# Reading a minibinder's interface, edit by edit

The starting design is a 93-residue minibinder that rests two helices against an anti-sigma-factor antagonist from Methanofollis. Every structure and binding effect here is a prediction model's best guess, plausible but never measured.

Target sequence: MEDQRVAITERPAGDTSVISIVGRLDATSSAAASLALEQSISQGKHAIILDLSDLAYTSSSGLRVFLVALKQMRKAGGEVLIARPTPHVMEVFAIAGFDRIIPIYESVDEALAAAEKA

Starting binder: SRRRIRRLLRRVRRFIYRAMRLRRENRRGAGSDDDDEKLEDIRELIVFLKDFLDKVQERLREGEEGSEEEREDFEEFEEEIERFKRELEELEQ

In silico complex, binder last:
């Protein structure tokens, strides 16, 4: 049976991938998230939307996963957007300054619309 | 960089002020079920902040190369981080 600490799924939306991260990102589960994001980025999409509506917790290791993904996407000429962080994760983002680095939206649909205009 | 770290520390300071205010208001007998949930969320954020500040501190020590001016700046940041960790520990109690 798979470890259910974090579950990561991907669905295409045109030239964008929507990646849902469900559960908790700690030092152990962040490695799996990093691998999944790296694989998605290598597909050449122009944007990745991180749907965090079911991410209950993130550690500093989880924040680093997001920063690495952002760096890799920007190097490839693309963009990373965030949709629906939970209140706890949003507070973490605000303290760490993520709201100034990665666009954050209240819904996946708003993030998709923003990615199309870019 | 120095400006980025200063900004981060300012945000940590704001969080500590907000946490202290909420804790004080709860002790005045205005507590509710919503206030208890907010206090538990704050405890989880304190755990995150202690871990996060440890990582910032590690990066400061790894980047401790350079001039005496840069070393003095990093020492000032490290002192502030140690103070925040102590304040966060007091909030956990």
């Amino acid at each position: 049976m798979e470890d259910q600490r974090v579950a990561i799924t991907e669905r295409p939306a045109g030239d964008t991938s929507v990646i849902s991260i469900v559960g908790r990102l700690d030092a152990t589960s962040s490695a799996a998230a990093s691998l999944a994001l790296e694989q998605s980025i290598s597909q050449g999409k122009h944007a990745i939307i991180l749907d965090l509506s079911d991410l209950a917790y993130t550690s500093s290791s989880g924040l680093r996963v997001f920063l690495v993904a952002l760096k890799q996407m920007r190097k490839a000429g693309g963009e990373v957007l965030i949709a629906r962080p939970t209140p706890h994760v949003m507070e973490v983002f605000a303290i760490a300054g993520f709201d100034r680095i990665i666009p954050i939206y209240e819904s996946v649909d708003e993030a998709l619309a923003a990615a199309e205009k870019a | 960089s120095r400006r980025r770290i200063r900004r981060l520390l300012r945000r940590v300071r704001r969080f500590i002020y907000r946490a202290m205010r909420l804790r004080r208001e709860n002790r005045r007998g205005a507590g509710s079920d919503d206030d208890d949930e907010k206090l538990e969320d704050i405890r989880e954020l304190i755990v995150f902040l202690k871990d996060f500040l440890d990582k910032v501190q590690e990066r400061l020590r790894e980047g401790e190369e350079g001039s005496e001016e840069e070393r003095e700046d990093f020492e000032e940041f490290e002192e502030e981080i140690e103070r925040f960790k102590r304040e966060l520990e007091e909030l956990e109690q």

From the binder's first helix, Leu8, Arg11 and Phe15 cover the target's Ile95 and Ala96, while Arg18 forms a salt bridge with target Glu91. From its second, Leu45, Phe48, Leu49 and Phe52 line a largely nonpolar surface that includes target Leu63, Val92, Ile95 and Ala96. Binder Asp51 adds hydrogen bonds to target Ser60. All the edits below are made in the binder.

## 1. What does Phe52Leu do?

Phe52Leu leaves predicted binding about the same. The phenylalanine rests against target Ala96, whereas leucine only grazes target Ser60, and binder Leu8 gains contact with target Ile95. That gain may offset the loss. The start remains the running best.

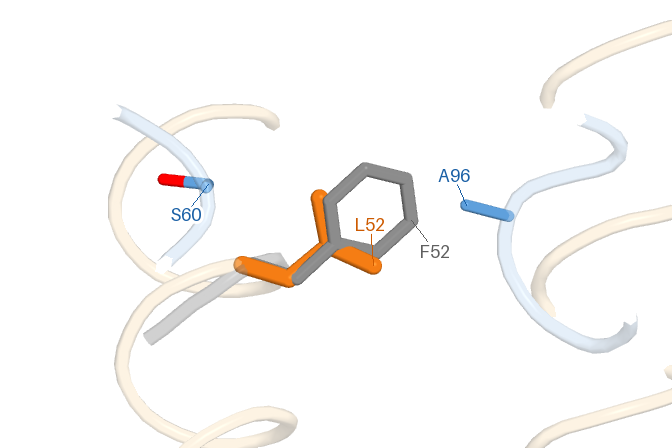
Phe52Leu, with the old side chain in gray, the new one in orange, and target Ser60 and Ala96 in blue. The close-ups each come from a single predicted structure, whose polar contacts are dashed; the description keeps to bonds found in a majority of the models.

## 2. How does Arg7Trp fare?

Arg7Trp is predicted to weaken binding. The arginine lies near target Arg100, so the edit removes a possible repulsion between positive charges. Yet with the bulky tryptophan, the binder can no longer be placed reliably.

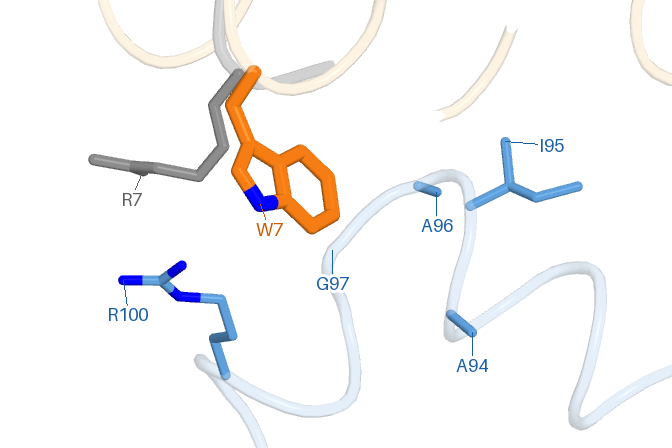
Arg7Trp overlaid on the earlier pose, near target Ile95, Ala96 and Arg100.

## 3. What about Arg7Gln?

Arg7Gln also underperforms in silico, and its placement is uncertain. Glutamine is polar and much smaller than tryptophan, so bulk cannot account for both results. Arginine may contribute something that its contacts do not reveal.

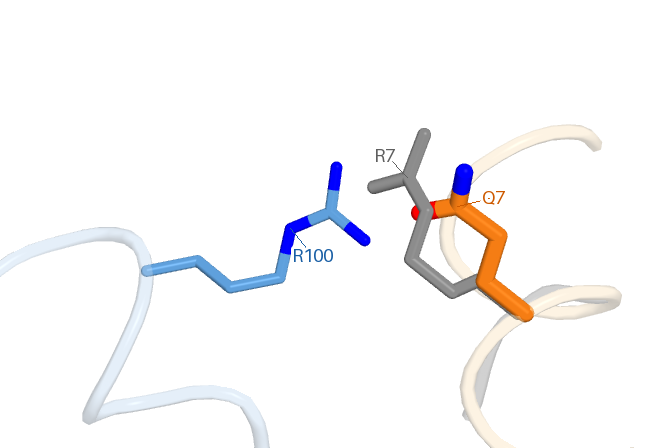
Arg7Gln laid onto the earlier pose beside target Arg100.

## 4. What happens with Phe48Arg?

Predicted affinity falls with Phe48Arg. The original ring nestles among target Ser59, Leu63 and Val92, while the variant has no dependable bound arrangement. A charged group is probably costly to bury in this mostly nonpolar spot.

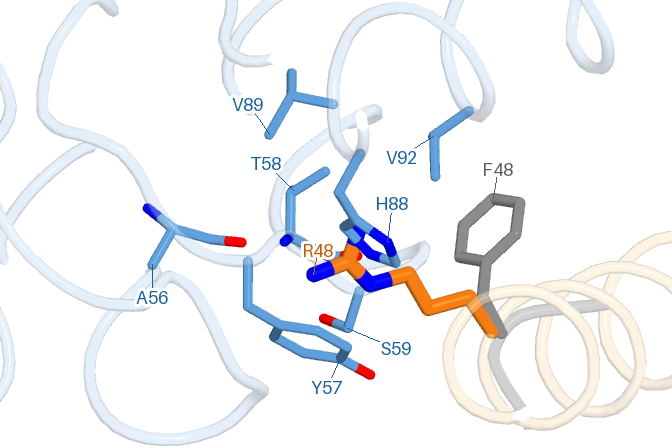
Phe48Arg superimposed on the earlier pose, with target Tyr57, Ser59, His88 and Val92.

## 5. What if Lys50Phe joins Phe48Arg?

Together, Phe48Arg and Lys50Phe reduce predicted binding. Binder Lys50 has no consistent target contact to begin with, and the variant's position is again unclear. An aromatic ring there does not appear to replace the one lost at position 48.

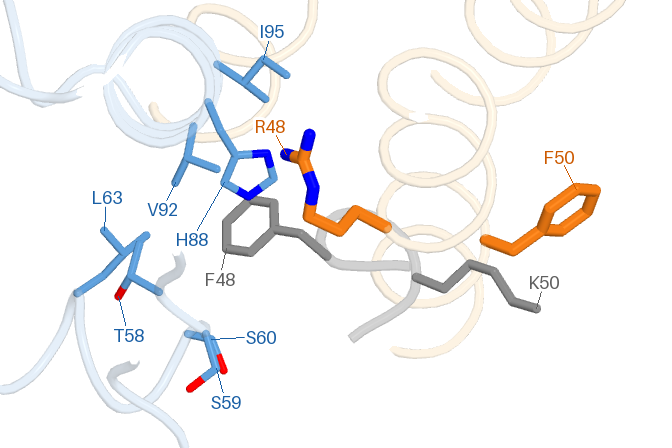
Phe48Arg and Lys50Phe on the earlier pose, with target Ser59, Leu63, Val92 and Ile95.

## 6. What is the effect of Leu45Tyr?

The modelled interaction gets weaker with Leu45Tyr. Leucine fits against target His88 and Glu91, and the larger, more rigid tyrosine may not suit that space. The predicted complex is too uncertain to confirm this.

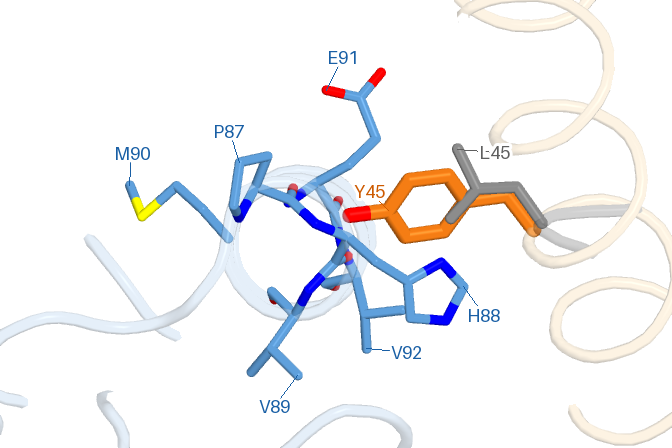
Leu45Tyr overlaid on the earlier pose, near target His88, Glu91 and Val92.

## 7. How do Leu45Asp and Leu49Val fare?

Leu45Asp with Leu49Val underperforms in silico, leaving no well-defined complex. Aspartate would put a negative charge beside target Glu91, while valine shortens the side chain that covers target Ile95. Either could be responsible.

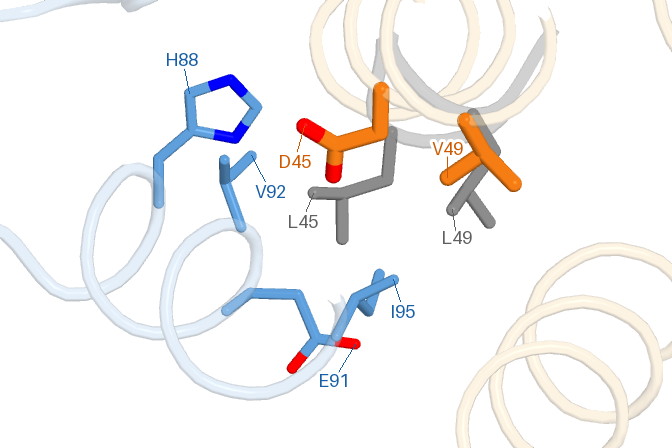
Leu45Asp and Leu49Val with target His88, Glu91, Val92 and Ile95.

## 8. What comes of pairing Phe15Met with Leu45Tyr?

Phe15Met plus Leu45Tyr is predicted to weaken binding. A flexible chain replaces the ring lying on target Ile95, and the binder's placement becomes doubtful. Since Leu45Tyr underperforms alone, the methionine's own effect is unclear.

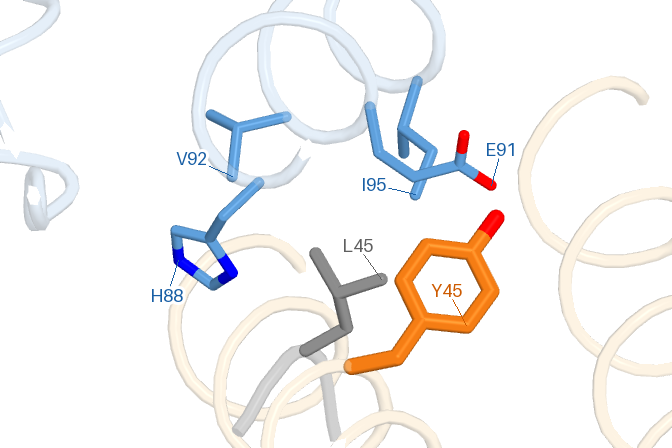
Leu45Tyr from this pair, laid onto the earlier pose with target His88, Glu91 and Ile95.

## 9. What does reversing a charge with Glu44Lys do?

Predicted affinity rises sharply with Glu44Lys, and this design becomes the running best. Glutamate only brushes target His88, but lysine lies against it, although binder Phe15 loosens its contact with target Ile95. Lysine's longer hydrocarbon stem probably offers the histidine ring a better surface, and the change in charge may also matter.

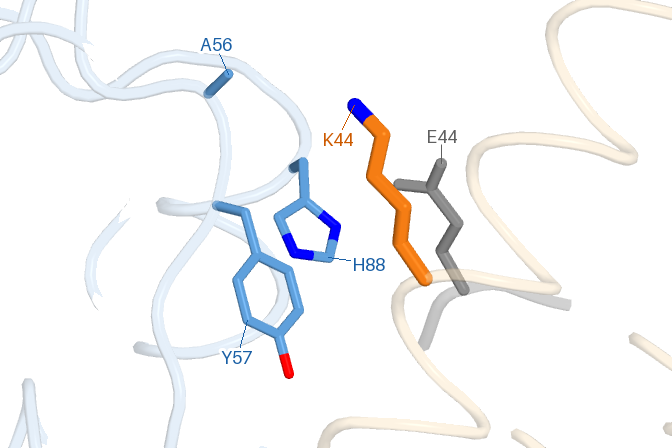
Glu44Lys with target Ala56, Tyr57 and His88.

## 10. What happens with Arg7Pro and Asp51His?

Adding Arg7Pro and Asp51His to the Lys44 design greatly reduces predicted binding. Binder Asp51 hydrogen-bonds to both the backbone and side chain of target Ser60, an arrangement histidine may not reproduce. Proline could also disrupt the binder's first helix. No trustworthy pose emerges, and the two effects cannot be separated.

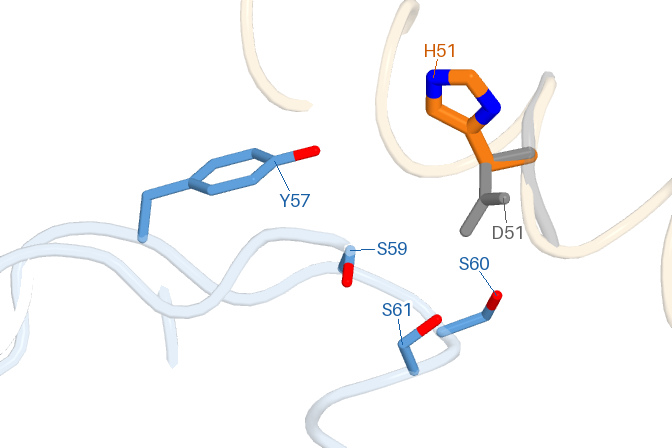
Asp51His superimposed on the earlier pose, beside target Ser59, Ser60 and Ser61.

## 11. How does Phe15Asp compare?

Phe15Asp makes the modelled interaction much weaker, with no settled binding position. In the running best, the ring only skims target Glu91 and Ile95. Even so, an acid here would face a like charge and a hydrophobic side chain, which probably explains the drop.

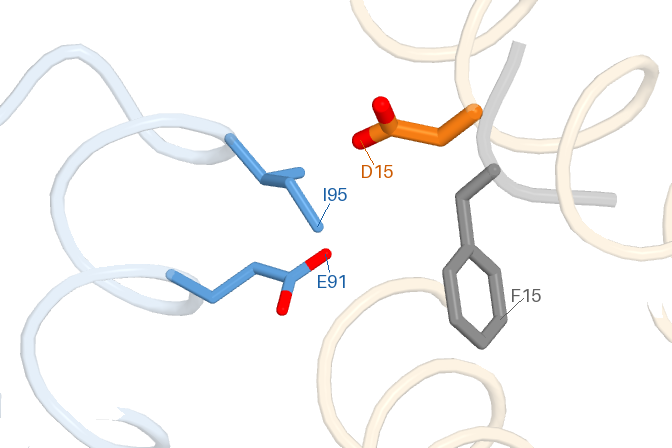
Phe15Asp on the earlier pose, next to target Glu91 and Ile95.

## 12. What about Phe15His with Lys55Asp?

Phe15His with Lys55Asp outperforms the running best in silico, and both edits are carried forward alongside Lys44. Histidine lies against target Glu91 and Ile95 and hydrogen-bonds to the glutamate, which a phenyl ring cannot do. Where binder Lys55 hardly reached target Ser60, aspartate sits against it and forms a salt bridge with target Arg64.

Elsewhere, binder Val47 meets target Tyr57, and binder Phe48 and Phe52 reach target Ile95. Both edits make chemical sense, so neither can take sole credit.

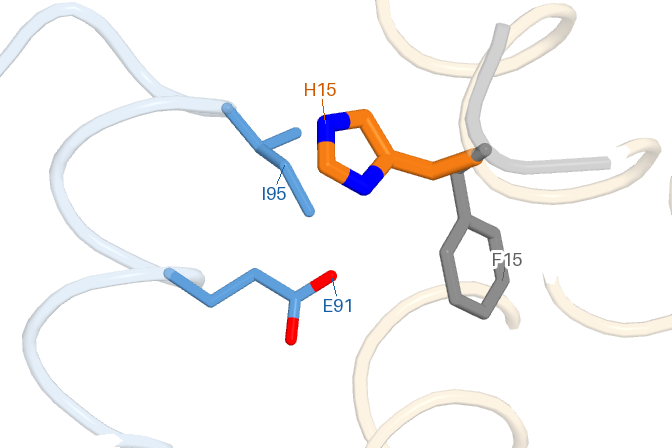
Phe15His with target Glu91 and Ile95.

## 13. What does Val47Met change?

Predicted binding is essentially unchanged by Val47Met, so valine stays. Both side chains lean on target Tyr57, suggesting that a small hydrophobic residue already supplies what this contact needs.

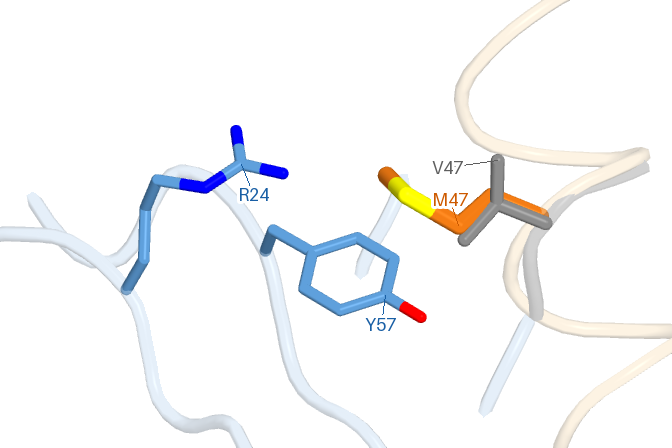
Val47Met with target Arg24 and Tyr57.

## 14. What is the effect of Phe52Lys?

Predicted affinity falls steeply with Phe52Lys, and the binder has no convincing placement. In the running best, this ring covers target Ile95 and Ala96. Leucine was tolerated here in the starting design, so the likely problem is a charge on a nonpolar patch, more than the missing ring.

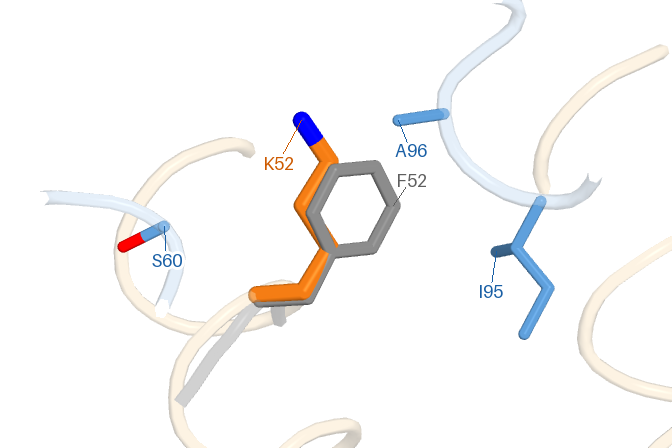
Phe52Lys overlaid on the earlier pose, with target Ser60, Ile95 and Ala96.

## 15. How do Glu40Val and Leu45Ile compare?

Glu40Val with Leu45Ile underperforms by a wide margin in silico. Valine gives up a faint contact with target Arg24, isoleucine keeps leucine's contact with target Glu91, and binder Lys44 loses a hydrogen bond to the backbone of target Ala56. Lost charge attraction or isoleucine's different branching may contribute, but these modest shifts do not fully explain so large a drop.

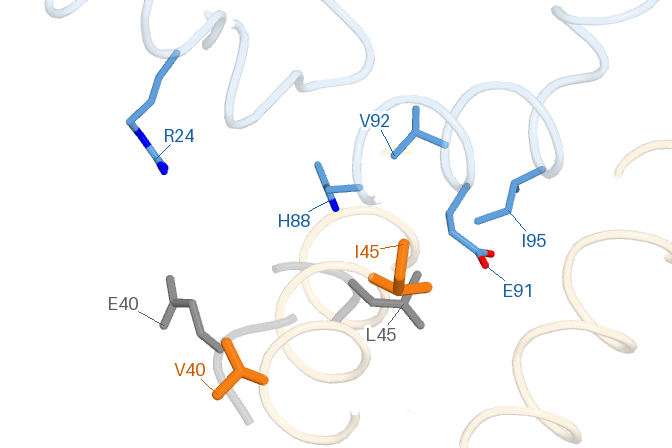
Leu45Ile and Glu40Val with target Arg24, His88 and Glu91.

## 16. What follows from Leu8Glu and Lys44Glu?

Leu8Glu and Lys44Glu are predicted to weaken binding severely, and the complex becomes uncertain. The second edit removes the lysine that rests on target His88 and bonds to the backbone of target Ala56, undoing an earlier large gain. The first puts a charge where leucine lightly touched target Ile95 and Ala96, which may add to the cost.

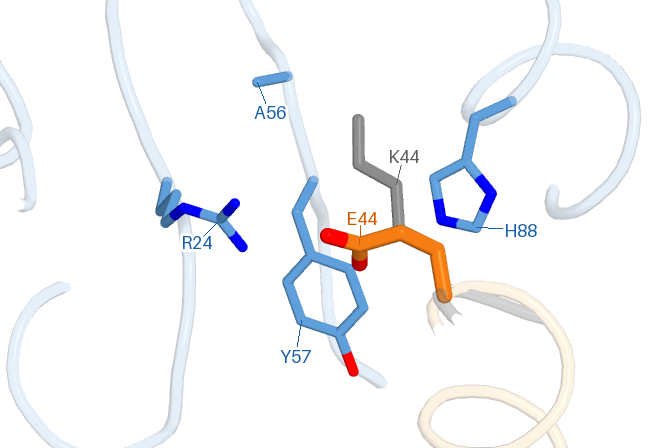
Lys44Glu laid onto the earlier pose, with target Arg24, Ala56, Tyr57 and His88.

## 17. What does His15Met do?

Predicted binding is reduced by His15Met. Methionine still meets target Ile95 but loses the hydrogen bond and packing with target Glu91. Binder Leu45 also loses its packing against that glutamate, and binder Arg11 its bond to the backbone of target Ile95. Histidine's value probably lies in serving a polar and a nonpolar neighbour at once.

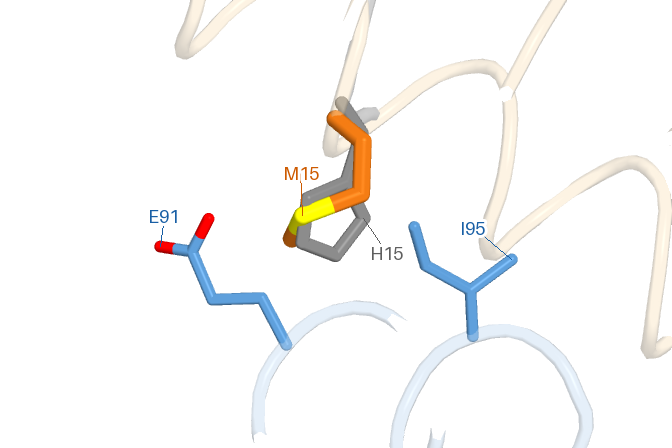
His15Met with target Glu91 and Ile95.

## 18. How do Asp36Arg and Phe48Pro fare?

The modelled interaction gets far weaker with Asp36Arg and Phe48Pro, and no reliable pose remains. Binder Asp36 has no regular target partner, whereas Phe48 touches target Ser59, Leu63, Val92 and Ile95. Proline is the likelier cause, since it removes that ring and tends to break helices, but it is not tested alone.

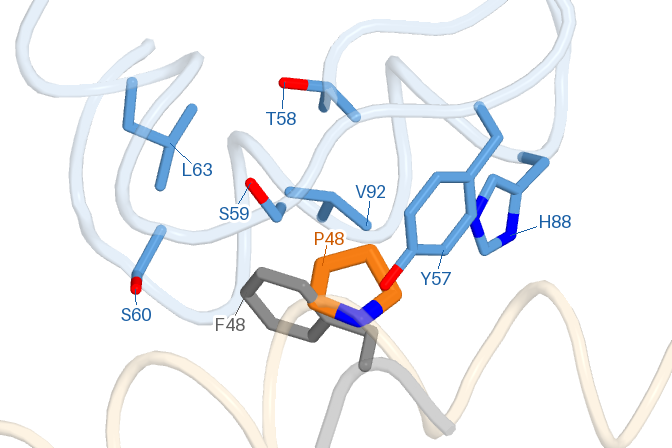
Phe48Pro superimposed on the earlier pose, with target Tyr57, Ser59, Leu63 and Val92.

## 19. What happens with Asn26Val?

Asn26Val is predicted to strengthen binding and joins the running best. Neither side chain makes lasting contact with the target. Meanwhile, binder Phe48 and Phe52 lose their packing against target Ile95, as does binder Asp55 against target Ser60. The contacts do not explain the gain, though an effect on the binder's own fold is possible.

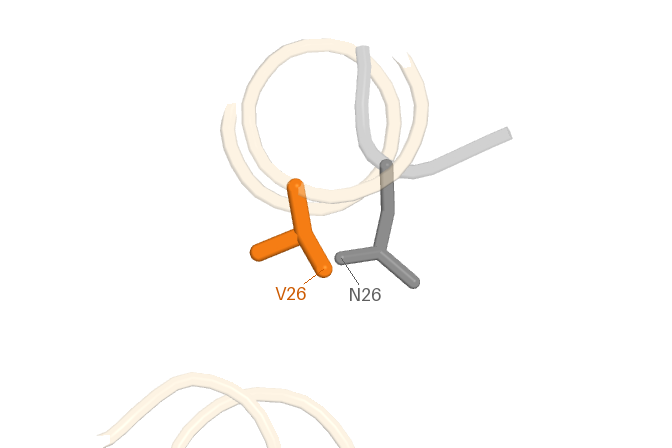
Asn26Val, with no target residue close enough to be drawn.

## The best design overall

The best design carries Phe15His, Asn26Val, Glu44Lys and Lys55Asp. It far outperforms the start in silico, and its interface is predicted with confidence.

Final binder: SRRRIRRLLRRVRRHIYRAMRLRREVRRGAGSDDDDEKLEDIRKLIVFLKDFLDDVQERLREGEEGSEEEREDFEEFEEEIERFKRELEELEQ

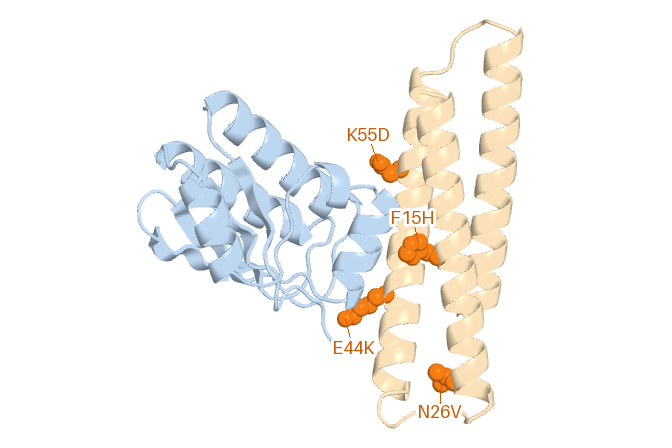
The final complex, with the target in pale blue, the binder in pale orange and the side chains that differ from the start as orange spheres.

## What this target wants from a binder

The predictions favor a hydrophobic centre. Binder Phe48 sits among target Tyr57, Ser59, Leu63 and Val92, while binder Leu45, Leu49 and Phe52 cover target Glu91, Ile95 and Ala96, respectively. There is some latitude at binder positions 47 and 52, where a different nonpolar side chain makes little difference.

Around that centre, they favor matched polar partners. Binder position 44 prefers lysine to glutamate, reaching target His88, Tyr57 and the Ala56 backbone. Position 15 suits histidine, which engages both target Glu91 and Ile95. Aspartates at binder positions 51 and 55 pair with target Ser60 and Arg64. Binder Arg11 bonds to the target backbone at Ala94 and Ile95, and binder Arg18 pairs with target Glu91. The binder's Arg7 and Val26 are also favored, for reasons the contacts leave open.

The predictions argue against positive charges at binder positions 48 and 52, acids at 15 and 44, and tyrosine at 45. Other replacements for Leu45 and prolines within the interface helices also look risky, though that evidence comes only from paired edits.